Client: The target is a pyridoxamine 5'-phosphate oxidase family protein from Sessilibacter corallicola.

Target sequence: MHANALVTNLEVEIIDFVNSQKSLHLASKDAHGLPYSTYAPFSWENNRFNIIISDLVKHGINLRYNPEISILIIEDEKTAKHLFARKRIQYQVVAECLRKDSPKQQLALNNLKKRLGDQVGMLNKLEDFNVFQLTPIAGRFIKGFGEAYEVIGLNRSVTQLRDGHKFKK

Starting binder: SSDFSFDFFNFNGDDGLAEFANLVVNYILSEDLDRELFDKEKFIRRLLAFAKQGWITREQLIDYIERAAKKLGLPDELWDAYERLR

Predicted complex (target, then binder):
């Protein structure tokens, strides 16, 4: 009972945090395996992320070559209480380029429009803009010092790291 | 291949479609471009389509090609693609 209540609260906190952010940091790999850092506006539903990016730019090319990537959603440093313990969530994800006009792509596109605005539909009409779905494999949510939690799987089970590190006041 | 409504351009008029077109091209040019894998023909097709629609001017089209050529360090390849596709 106590463990289940803690997991439920943490899931709500993750949902609230992710919903408070509009962009994710994207760590992709180029065709030579070199890391490449960018960002993208996103939508989120059922623990999957959606982005729309052009395949004329490097990170759009990278996701087709190397679909196993990492993402980071992190609070603004200006509002953070502690620069070394900023609230954040990191996911390992697999990227899938959704086939245009498929039912799956249309659902992702509608979700993106809802969160980011109808102009997303105009981008989708362009040959070079593609919707990618990012499916989490594993994640880590950090709320502050000593408050780190492992987030596991597609159906997402939140596992609190045993005896998380806390600093005494 | 569906009959597609332009309802997405309801706030755009001719000026709004020009603004959209320029925002898209400037977004692409503001990002890092992969010199080896950048699809020069697809980029030129994008610019030509916008120009044919009247959403960018001929002067803007030429400027965008010059900026891309400089950014990639591939002026001959960009201009060759333009000549093939125009």
């Amino acid at each position: 009972m106590h463990a289940n209540a803690l997991v439920t609260n943490l899931e709500v906190e993750i949902i609230d945090f992710v919903n408070s952010q509009k962009s994710l940091h994207l760590a992709s790999k180029d065709a030579h395996g070199l890391p490449y850092s960018t960002y993208a506006p996103f939508s989120w539903e059922n623990n999957r992320f959606n982005i729309i990016i052009s395949d004329l730019v490097k990170h759009g090319i990278n996701l087709r070559y190397n679909p196993e990537i990492s993402i980071l959603i992190i609070e603004d440093e200006k509002t953070a209480k502690h620069l070394f313990a900023r609230k954040r969530i990191q996911y390992q994800v697999v990227a899938e380029c959704l086939r245009k006009d498929s039912p799956k792509q249309q659902l992702a596109l509608n979700n993106l429009k809802k969160r980011l605005g109808d102009q997303v539909g105009m981008l989708n009409k362009l040959e070079d803009f593609n919707v990618f779905q990012l499916t989490p494999i594993a994640g880590r949510f950090i709320k502050g010092f000593g408050e780190a939690y492992e987030v596991i799987g597609l159906n997402r089970s939140v596992t609190q790291l045993r005896d998380g590190h806390k600093f005494k006041k | 291949s569906s009959d597609f409504s332009f309802d997405f351009f309801n706030f755009n008029g001719d000026d709004g479609l020009a603004e959209f077109a320029n925002l898209v091209v400037n977004y692409i040019l503001s990002e890092d471009l992969d010199r080896e894998l950048f699809d020069k023909e697809k980029f030129i097709r994008r610019l030509l389509a916008f120009a044919k629609q009247g959403w960018i001017t001929r002067e803007q089209l030429i400027d965008y090609i010059e900026r891309a050529a400089k950014k990639l360090g591939l002026p001959d390849e960009l201009w060759d693609a333009y000549e093939r596709l125009r």

Consultant: All structures and binding effects here are computed, not measured.

Client: The first step makes p.Ser2Asn, p.Leu33Met and p.Lys42Ile in the binder. Ser2 has no steady contact, Leu33 grazes target Leu56 and Val57, and Lys42 forms a salt bridge with target Asp55 while lying against Leu56, Glu127 and Asp128. How is this predicted to fare against the starting design?

Consultant: It fares worse, so the start remains the running best. Ile42 keeps the packing but cannot pair with Asp55, and binder Ile28 loses target Val57. Removing a positive charge beside acidic residues is a plausible cause.

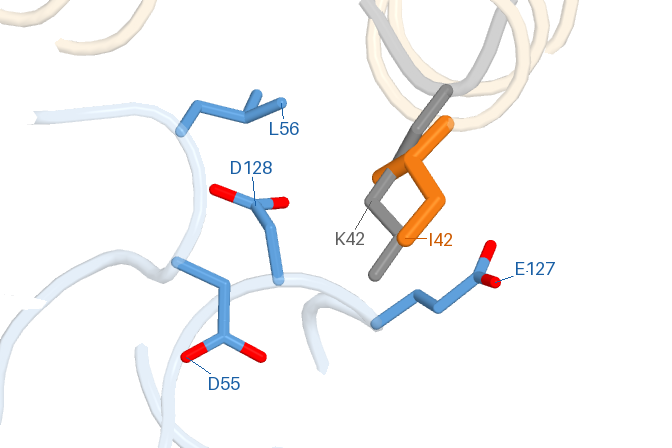
Binder p.Lys42Ile near target Asp55, Leu56, Glu127 and Asp128, with the old side chain gray, the new orange and target residues blue. Only one of the repeated predictions is pictured each time, with dashes for its possible hydrogen bonds; the description keeps to bonds found in a majority of the models.

Client: Binder Glu31 rests on target Val57, while Arg46 touches target Leu126 and pairs with Asp128. What's the predicted outcome of p.Glu31Lys with p.Arg46Phe?

Consultant: A large reduction. No reliable pose emerges, so contacts cannot tell us whether the charge reversal or the aromatic ring is responsible.

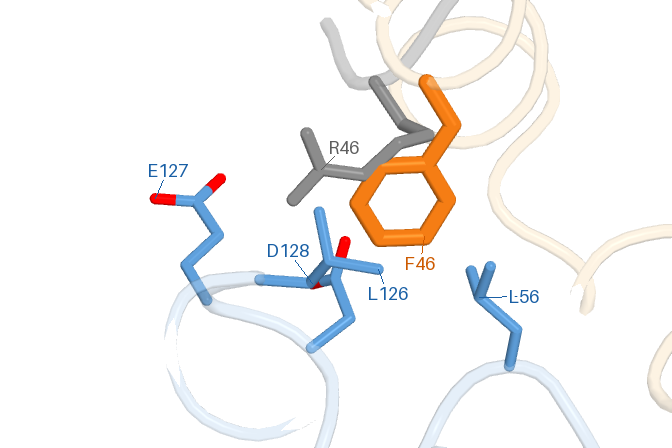
p.Arg46Phe near target Leu56, Leu126, Glu127 and Asp128.

Client: Binder Ile28 packs against target Leu56 and Val57, and Arg45 and Arg46 pair with target Glu127 and Asp128, respectively. Should p.Ile28Tyr with p.Arg45Met and p.Arg46Glu be considered a gain-of-binding variant?

Consultant: No, it is predicted to lose binding heavily, and its placement is uncertain. Tyrosine may crowd the site, and glutamate may repel the target's acidic loop.

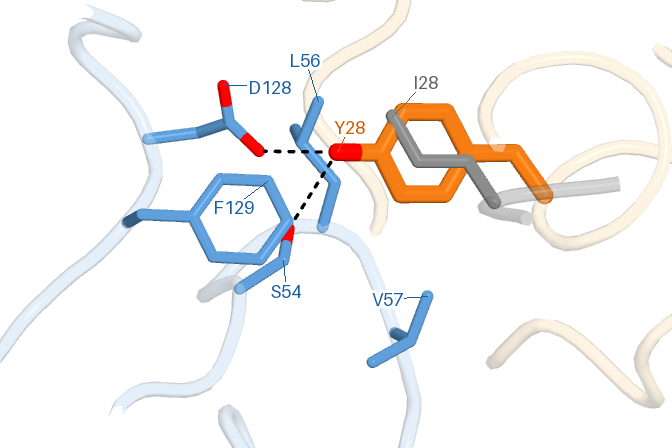
p.Ile28Tyr near target Ser54, Leu56, Val57, Asp128 and Phe129.

Client: Binder Ser2, Asp3 and Ser5 make no lasting contact. Does combining p.Ser2Asn, p.Asp3Leu and p.Ser5Asp retain, exceed or fall short of the running best's predicted binding?

Consultant: It exceeds it and becomes the running best. Leu3 settles on target Leu123 and Phe129, and binder Phe4 gains target Pro41. Asn2 brushes target Tyr39, while Asp5 stays free. Leucine covering a hydrophobic patch is the likeliest reason, though it is not tested alone.

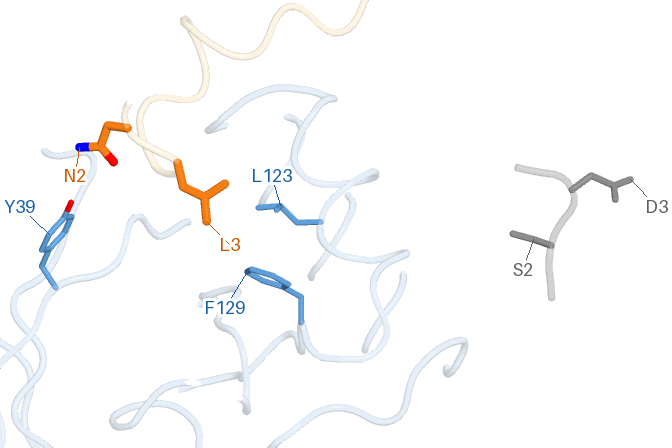
p.Asp3Leu and p.Ser2Asn near target Tyr39, Leu123 and Phe129, with the old binder laid onto the new pose.

Client: Binder Asp34 skims target Ile61, and Asp39 skims target Leu56. How does p.Asp34Gly with p.Asp39His fare in the predictions?

Consultant: Far worse, with no dependable pose. Such faint contacts don't explain it, but the aspartates may help shape their own loop.

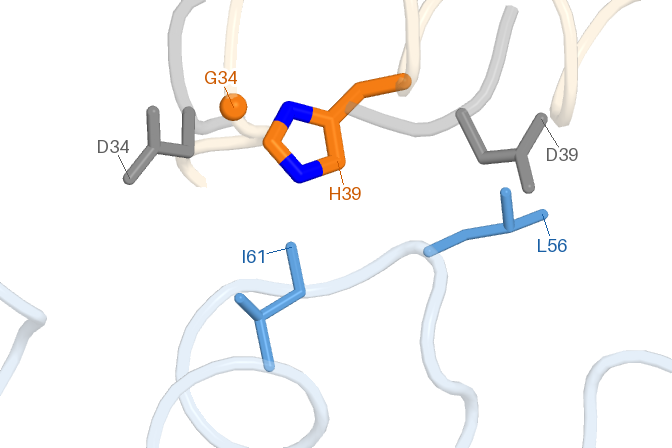
p.Asp39His and p.Asp34Gly near target Leu56 and Ile61.

Client: Binder Asp63 and Leu78, in the third and fourth helices, have no steady target contact. What's the computed outcome of p.Asp63Ser with p.Leu78Phe?

Consultant: No meaningful shift, so neither is kept. Both positions stay off the interface, though binder Phe6 gains a backbone hydrogen bond to target Gln119.

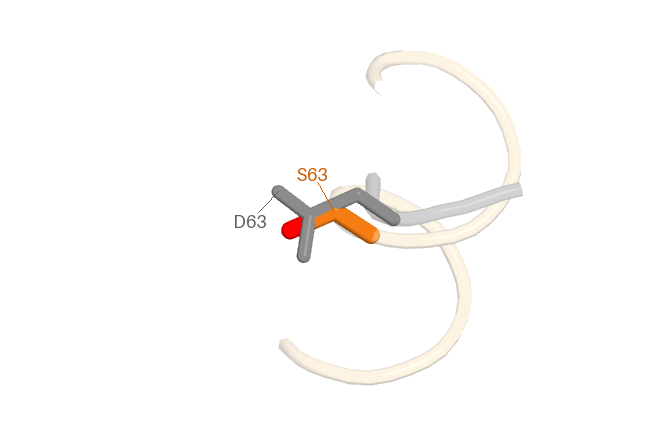
p.Asp63Ser, with no target residue close enough to draw.

Client: Would p.Asp34Gly and p.Asp39His be expected to gain binding alongside p.Leu85Phe, which replaces another residue without target contact?

Consultant: No, the predicted loss is large. Gly34 makes a backbone hydrogen bond with target Leu56, His39 meets target Ile61, and Phe85 stays free. Binder Trp55 gains target Met122 and Leu126, but binder Phe4 and Phe6 lose their hold on target Pro41, Leu116 and Val120. The shared loop substitutions are the likely culprits.

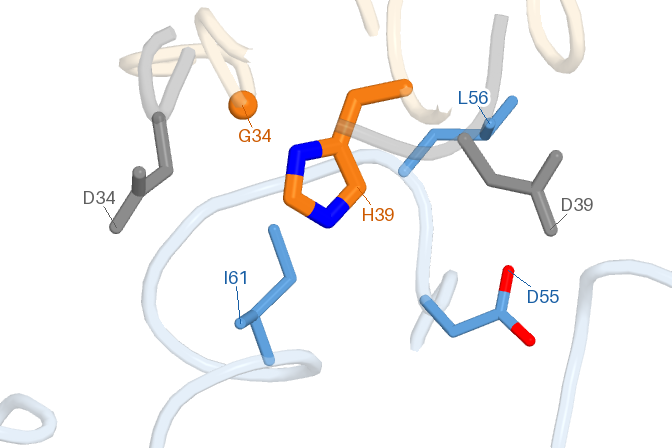
p.Asp39His and p.Asp34Gly near target Asp55, Leu56 and Ile61.

Client: Binder Leu3 covers target Leu123 and Phe129, Phe6 covers target Pro41, Leu116 and Val120, and Phe43 touches target Leu56. Do p.Leu3Ala, p.Phe6Leu and p.Phe43Met together retain, exceed or fall short of the running best's modelled binding?

Consultant: They fall far short, and no convincing pose appears. Trimming several hydrophobic side chains at once may leave too little packing.

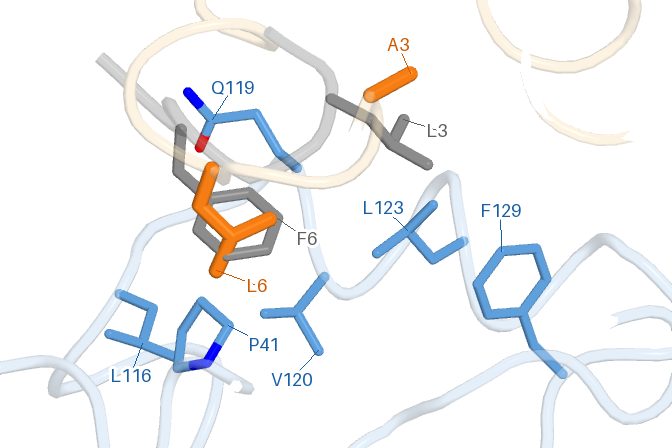
p.Phe6Leu and p.Leu3Ala near target Pro41, Leu116, Gln119, Val120, Leu123 and Phe129.

Client: Binder Phe11 lies on target Gln119 and Met122, and Ile28 on target Leu56 and Val57. Binder Asp32 touches target Tyr36 and holds Lys58 by a salt bridge and a backbone hydrogen bond. How are p.Phe11Leu, p.Ile28Val and p.Asp32Val together predicted to fare?

Consultant: Far worse, without a trustworthy pose. Valine cannot pair with Lys58, and the other substitutions shorten hydrophobic side chains, so each could contribute.

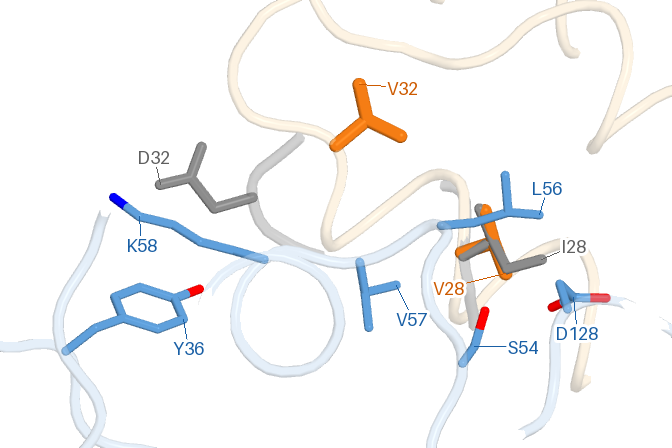
p.Ile28Val and p.Asp32Val near target Tyr36, Leu56, Val57, Lys58 and Asp128.

Client: Binder Phe20 sits on target Met122, Leu123 and Leu126, while Asp32 and Arg46 pair with target Lys58 and Asp128. What's the predicted outcome of p.Phe20Trp, p.Asp32Tyr and p.Arg46Trp?

Consultant: A steep reduction, with the placement unresolved. Bulky rings may not fit here, and both salt bridges become impossible.

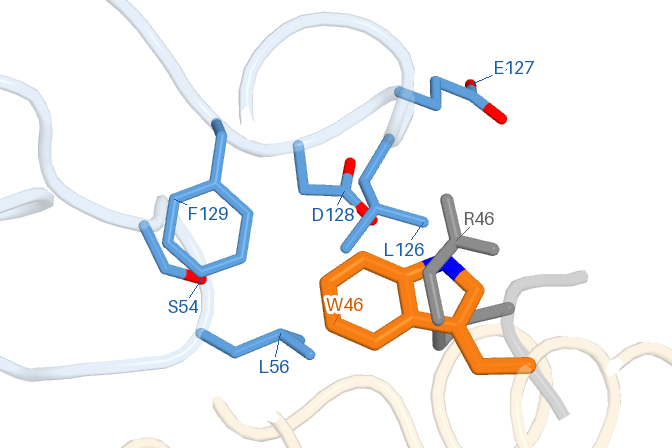
p.Arg46Trp near target Leu56, Leu126, Glu127, Asp128 and Phe129.

Client: Binder Phe4 touches target Pro41, Ile28 touches target Leu56 and Val57, and Arg45 pairs with target Glu127. Is p.Phe4Ile with p.Ile28Phe and p.Arg45Tyr a predicted gain-of-binding variant?

Consultant: No, it loses a great deal, and the pose is unreliable. As before, a ring at 28 accompanies loss of Arg45's charge, so their effects cannot be separated.

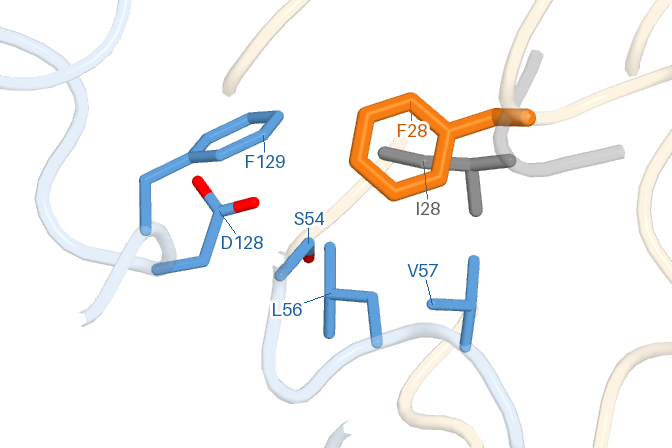
p.Ile28Phe near target Ser54, Leu56, Val57, Asp128 and Phe129.

Client: Binder Phe38 leans on target Leu56, and Phe20 on target Met122, Leu123 and Leu126. Does p.Phe20Ile with p.Phe38Tyr retain, exceed or fall short of the running best's computed binding?

Consultant: It falls far short, with no clear pose. Isoleucine may fit that patch less well than a flat ring, or tyrosine's hydroxyl may disturb nonpolar packing.

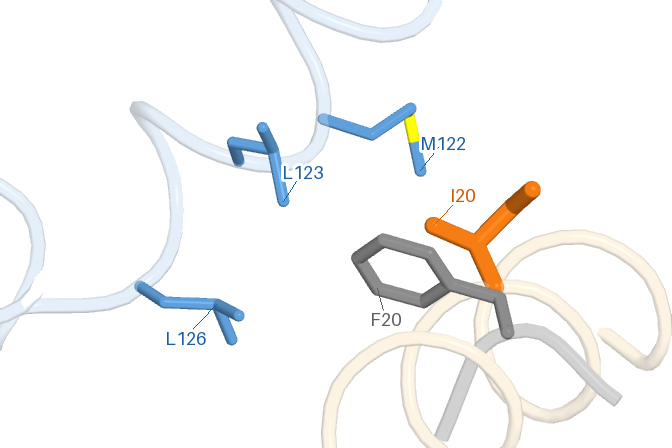
p.Phe20Ile near target Met122, Leu123 and Leu126.

Client: Binder Tyr27 contacts target Val57 and Phe129. Beside target Leu56, binder Ile28 packs and Asp39 makes glancing contact. How do p.Tyr27His, p.Ile28Leu and p.Asp39Leu fare in the modelling?

Consultant: Far worse, and the binder cannot be placed with confidence. Leucine matches isoleucine in size, so branching may matter at 28, but either accompanying substitution could be responsible.

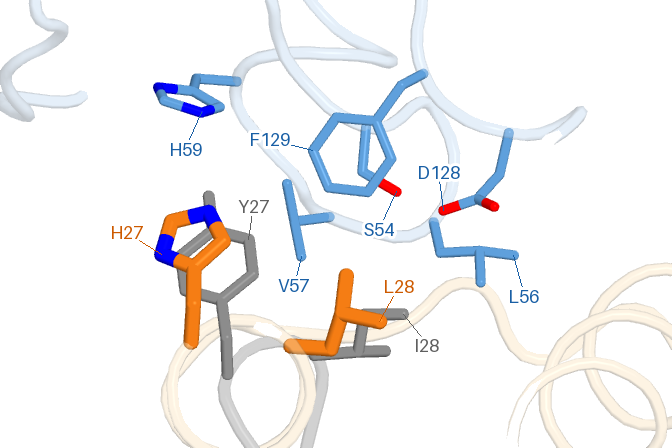
p.Ile28Leu and p.Tyr27His near target Leu56, Val57, His59, Asp128 and Phe129.

Client: Binder Asn2 brushes target Tyr39, and Arg46 rests on target Leu126 while pairing with Asp128. What's the expected outcome of p.Asn2Ser with p.Arg46Gln?

Consultant: A predicted improvement, and this becomes the running best. Ser2 has no steady contact, and Gln46 only grazes target Leu56, Leu126 and Asp128. Binder Asp32 also loses its backbone hydrogen bond to target Lys58. The contacts don't explain the gain, but the salt bridge at 46 appears dispensable.

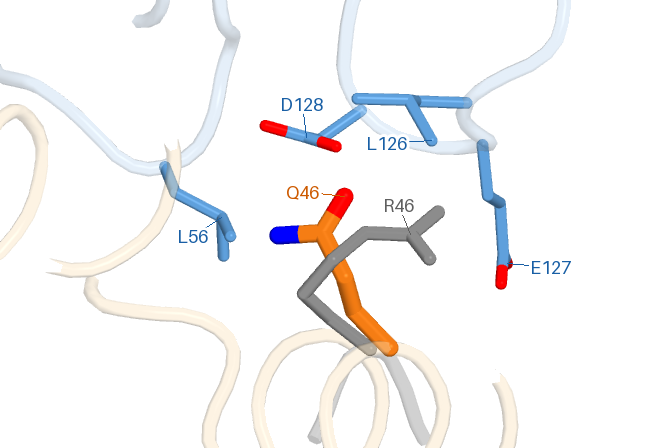
p.Arg46Gln near target Leu56, Leu126, Glu127 and Asp128.

Client: Binder Ser2 is now free. Phe6 packs against target Leu116, Gln119, Val120 and Leu123, with a backbone hydrogen bond to Gln119. Should p.Ser2Asn with p.Phe6Met count as a predicted gain?

Consultant: No, binding is neutral, and the running best stays. Asn2 brushes target Tyr39 and Met6 keeps only light contact with Gln119. The ring at 6 thus seems less necessary than its contacts suggest.

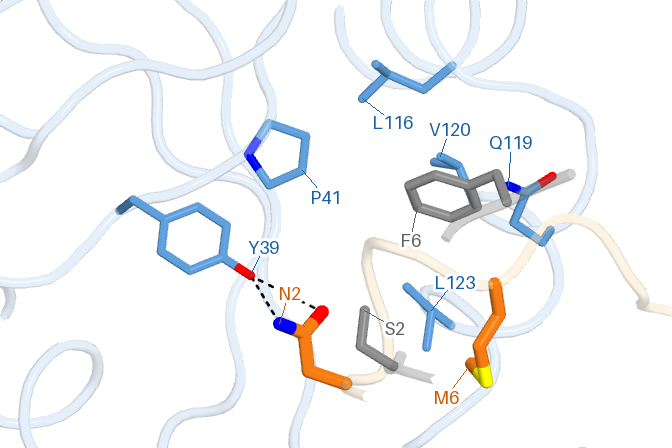
p.Phe6Met and p.Ser2Asn near target Tyr39, Pro41, Leu116, Gln119, Val120 and Leu123.

Client: Binder Ser2 and Glu66 lack steady contacts, while Lys42 still pairs with target Asp55. Do p.Ser2Asn, p.Lys42Ile and p.Glu66Asp retain, exceed or fall short of the running best's predicted binding?

Consultant: They fall far short. Asn2 and Asp66 stay free, and Ile42 touches target Leu56, Glu127 and Asp128 without the salt bridge. Since Asn2 is tolerated in other steps, both losses involving Ile42 point toward the missing charge.

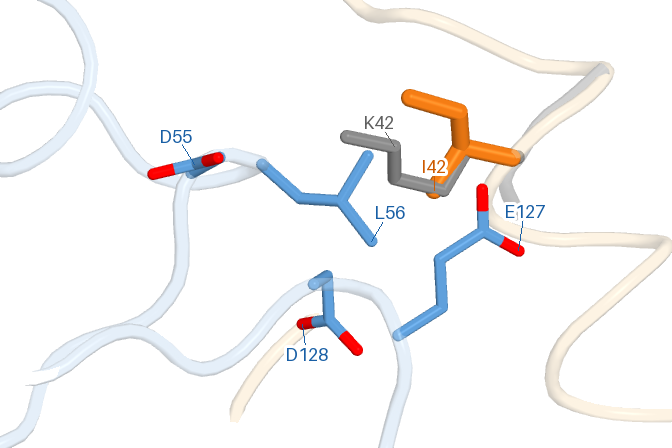
p.Lys42Ile near target Asp55, Leu56, Glu127 and Asp128.

Client: Binder Leu17 skims target Met122, Ile28 lies on target Leu56 and Val57, and Glu31 also touches that valine. How are p.Leu17Pro, p.Ile28Asn and p.Glu31Asp predicted to fare?

Consultant: Far worse, and the pose shifts. Asn28 keeps Leu56 and hydrogen-bonds to target Ser54 and Asp128, but Pro17 and Asp31 make no steady contact. Binder Leu3 and Phe4 lose target Phe129 and Pro41. Proline may distort the first helix, and polar bonds may not repay the lost packing.

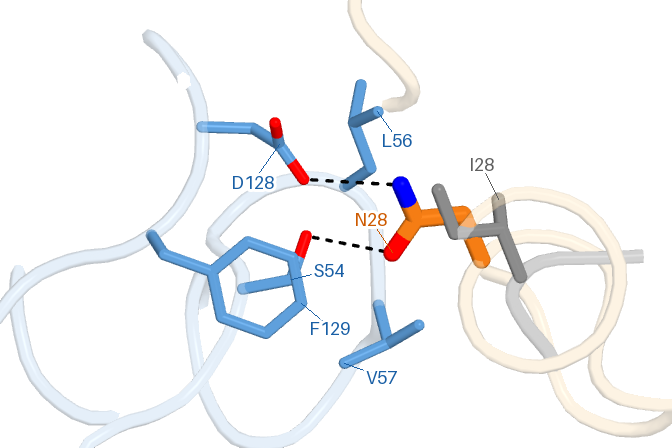
p.Ile28Asn near target Ser54, Leu56, Val57, Asp128 and Phe129.

Client: Which design is best overall?

Consultant: The one carrying p.Asp3Leu, p.Ser5Asp and p.Arg46Gln. It is predicted to bind better than the start, with a confidently modelled interface.

Final binder: SSLFDFDFFNFNGDDGLAEFANLVVNYILSEDLDRELFDKEKFIRQLLAFAKQGWITREQLIDYIERAAKKLGLPDELWDAYERLR

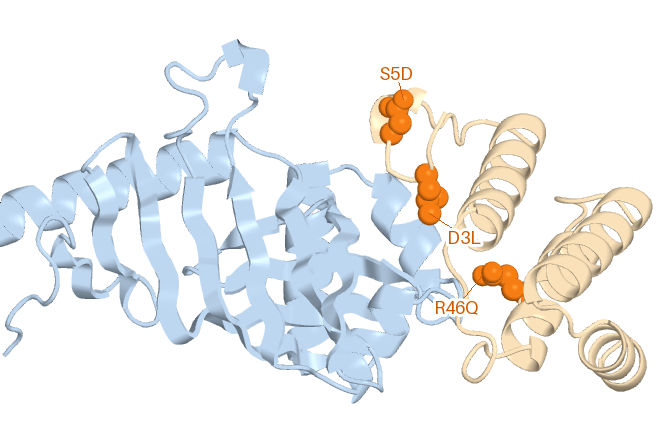
The final complex, with the target pale blue, the binder pale orange and side chains differing from the start as orange spheres.

Client: What does this target want from a binder?

Consultant: The predictions favor broad hydrophobic cover, although every step combines substitutions, so single-position preferences are inferences. Binder Leu3 suits target Leu123 and Phe129, while Phe4 covers target Tyr39 and Pro41. Binder Phe6, Phe11, Phe20, Val24 and Phe50 spread across the target surface from Leu116 to Leu126, with methionine tolerated at 6. Binder Ile28, Phe38 and Phe43 gather around target Leu56, and every variant replacing Ile28 is predicted to bind far worse.

They also favor matched charges: binder Lys42 with target Asp55, binder Arg45 with target Glu127, and binder Asp32 with target Lys58. Neutral, polar glutamine suits position 46. They argue against rings at 28 or 46, stripping those paired charges, proline in the first helix, and replacing binder Asp34 and Asp39 together, however little those two touch the target.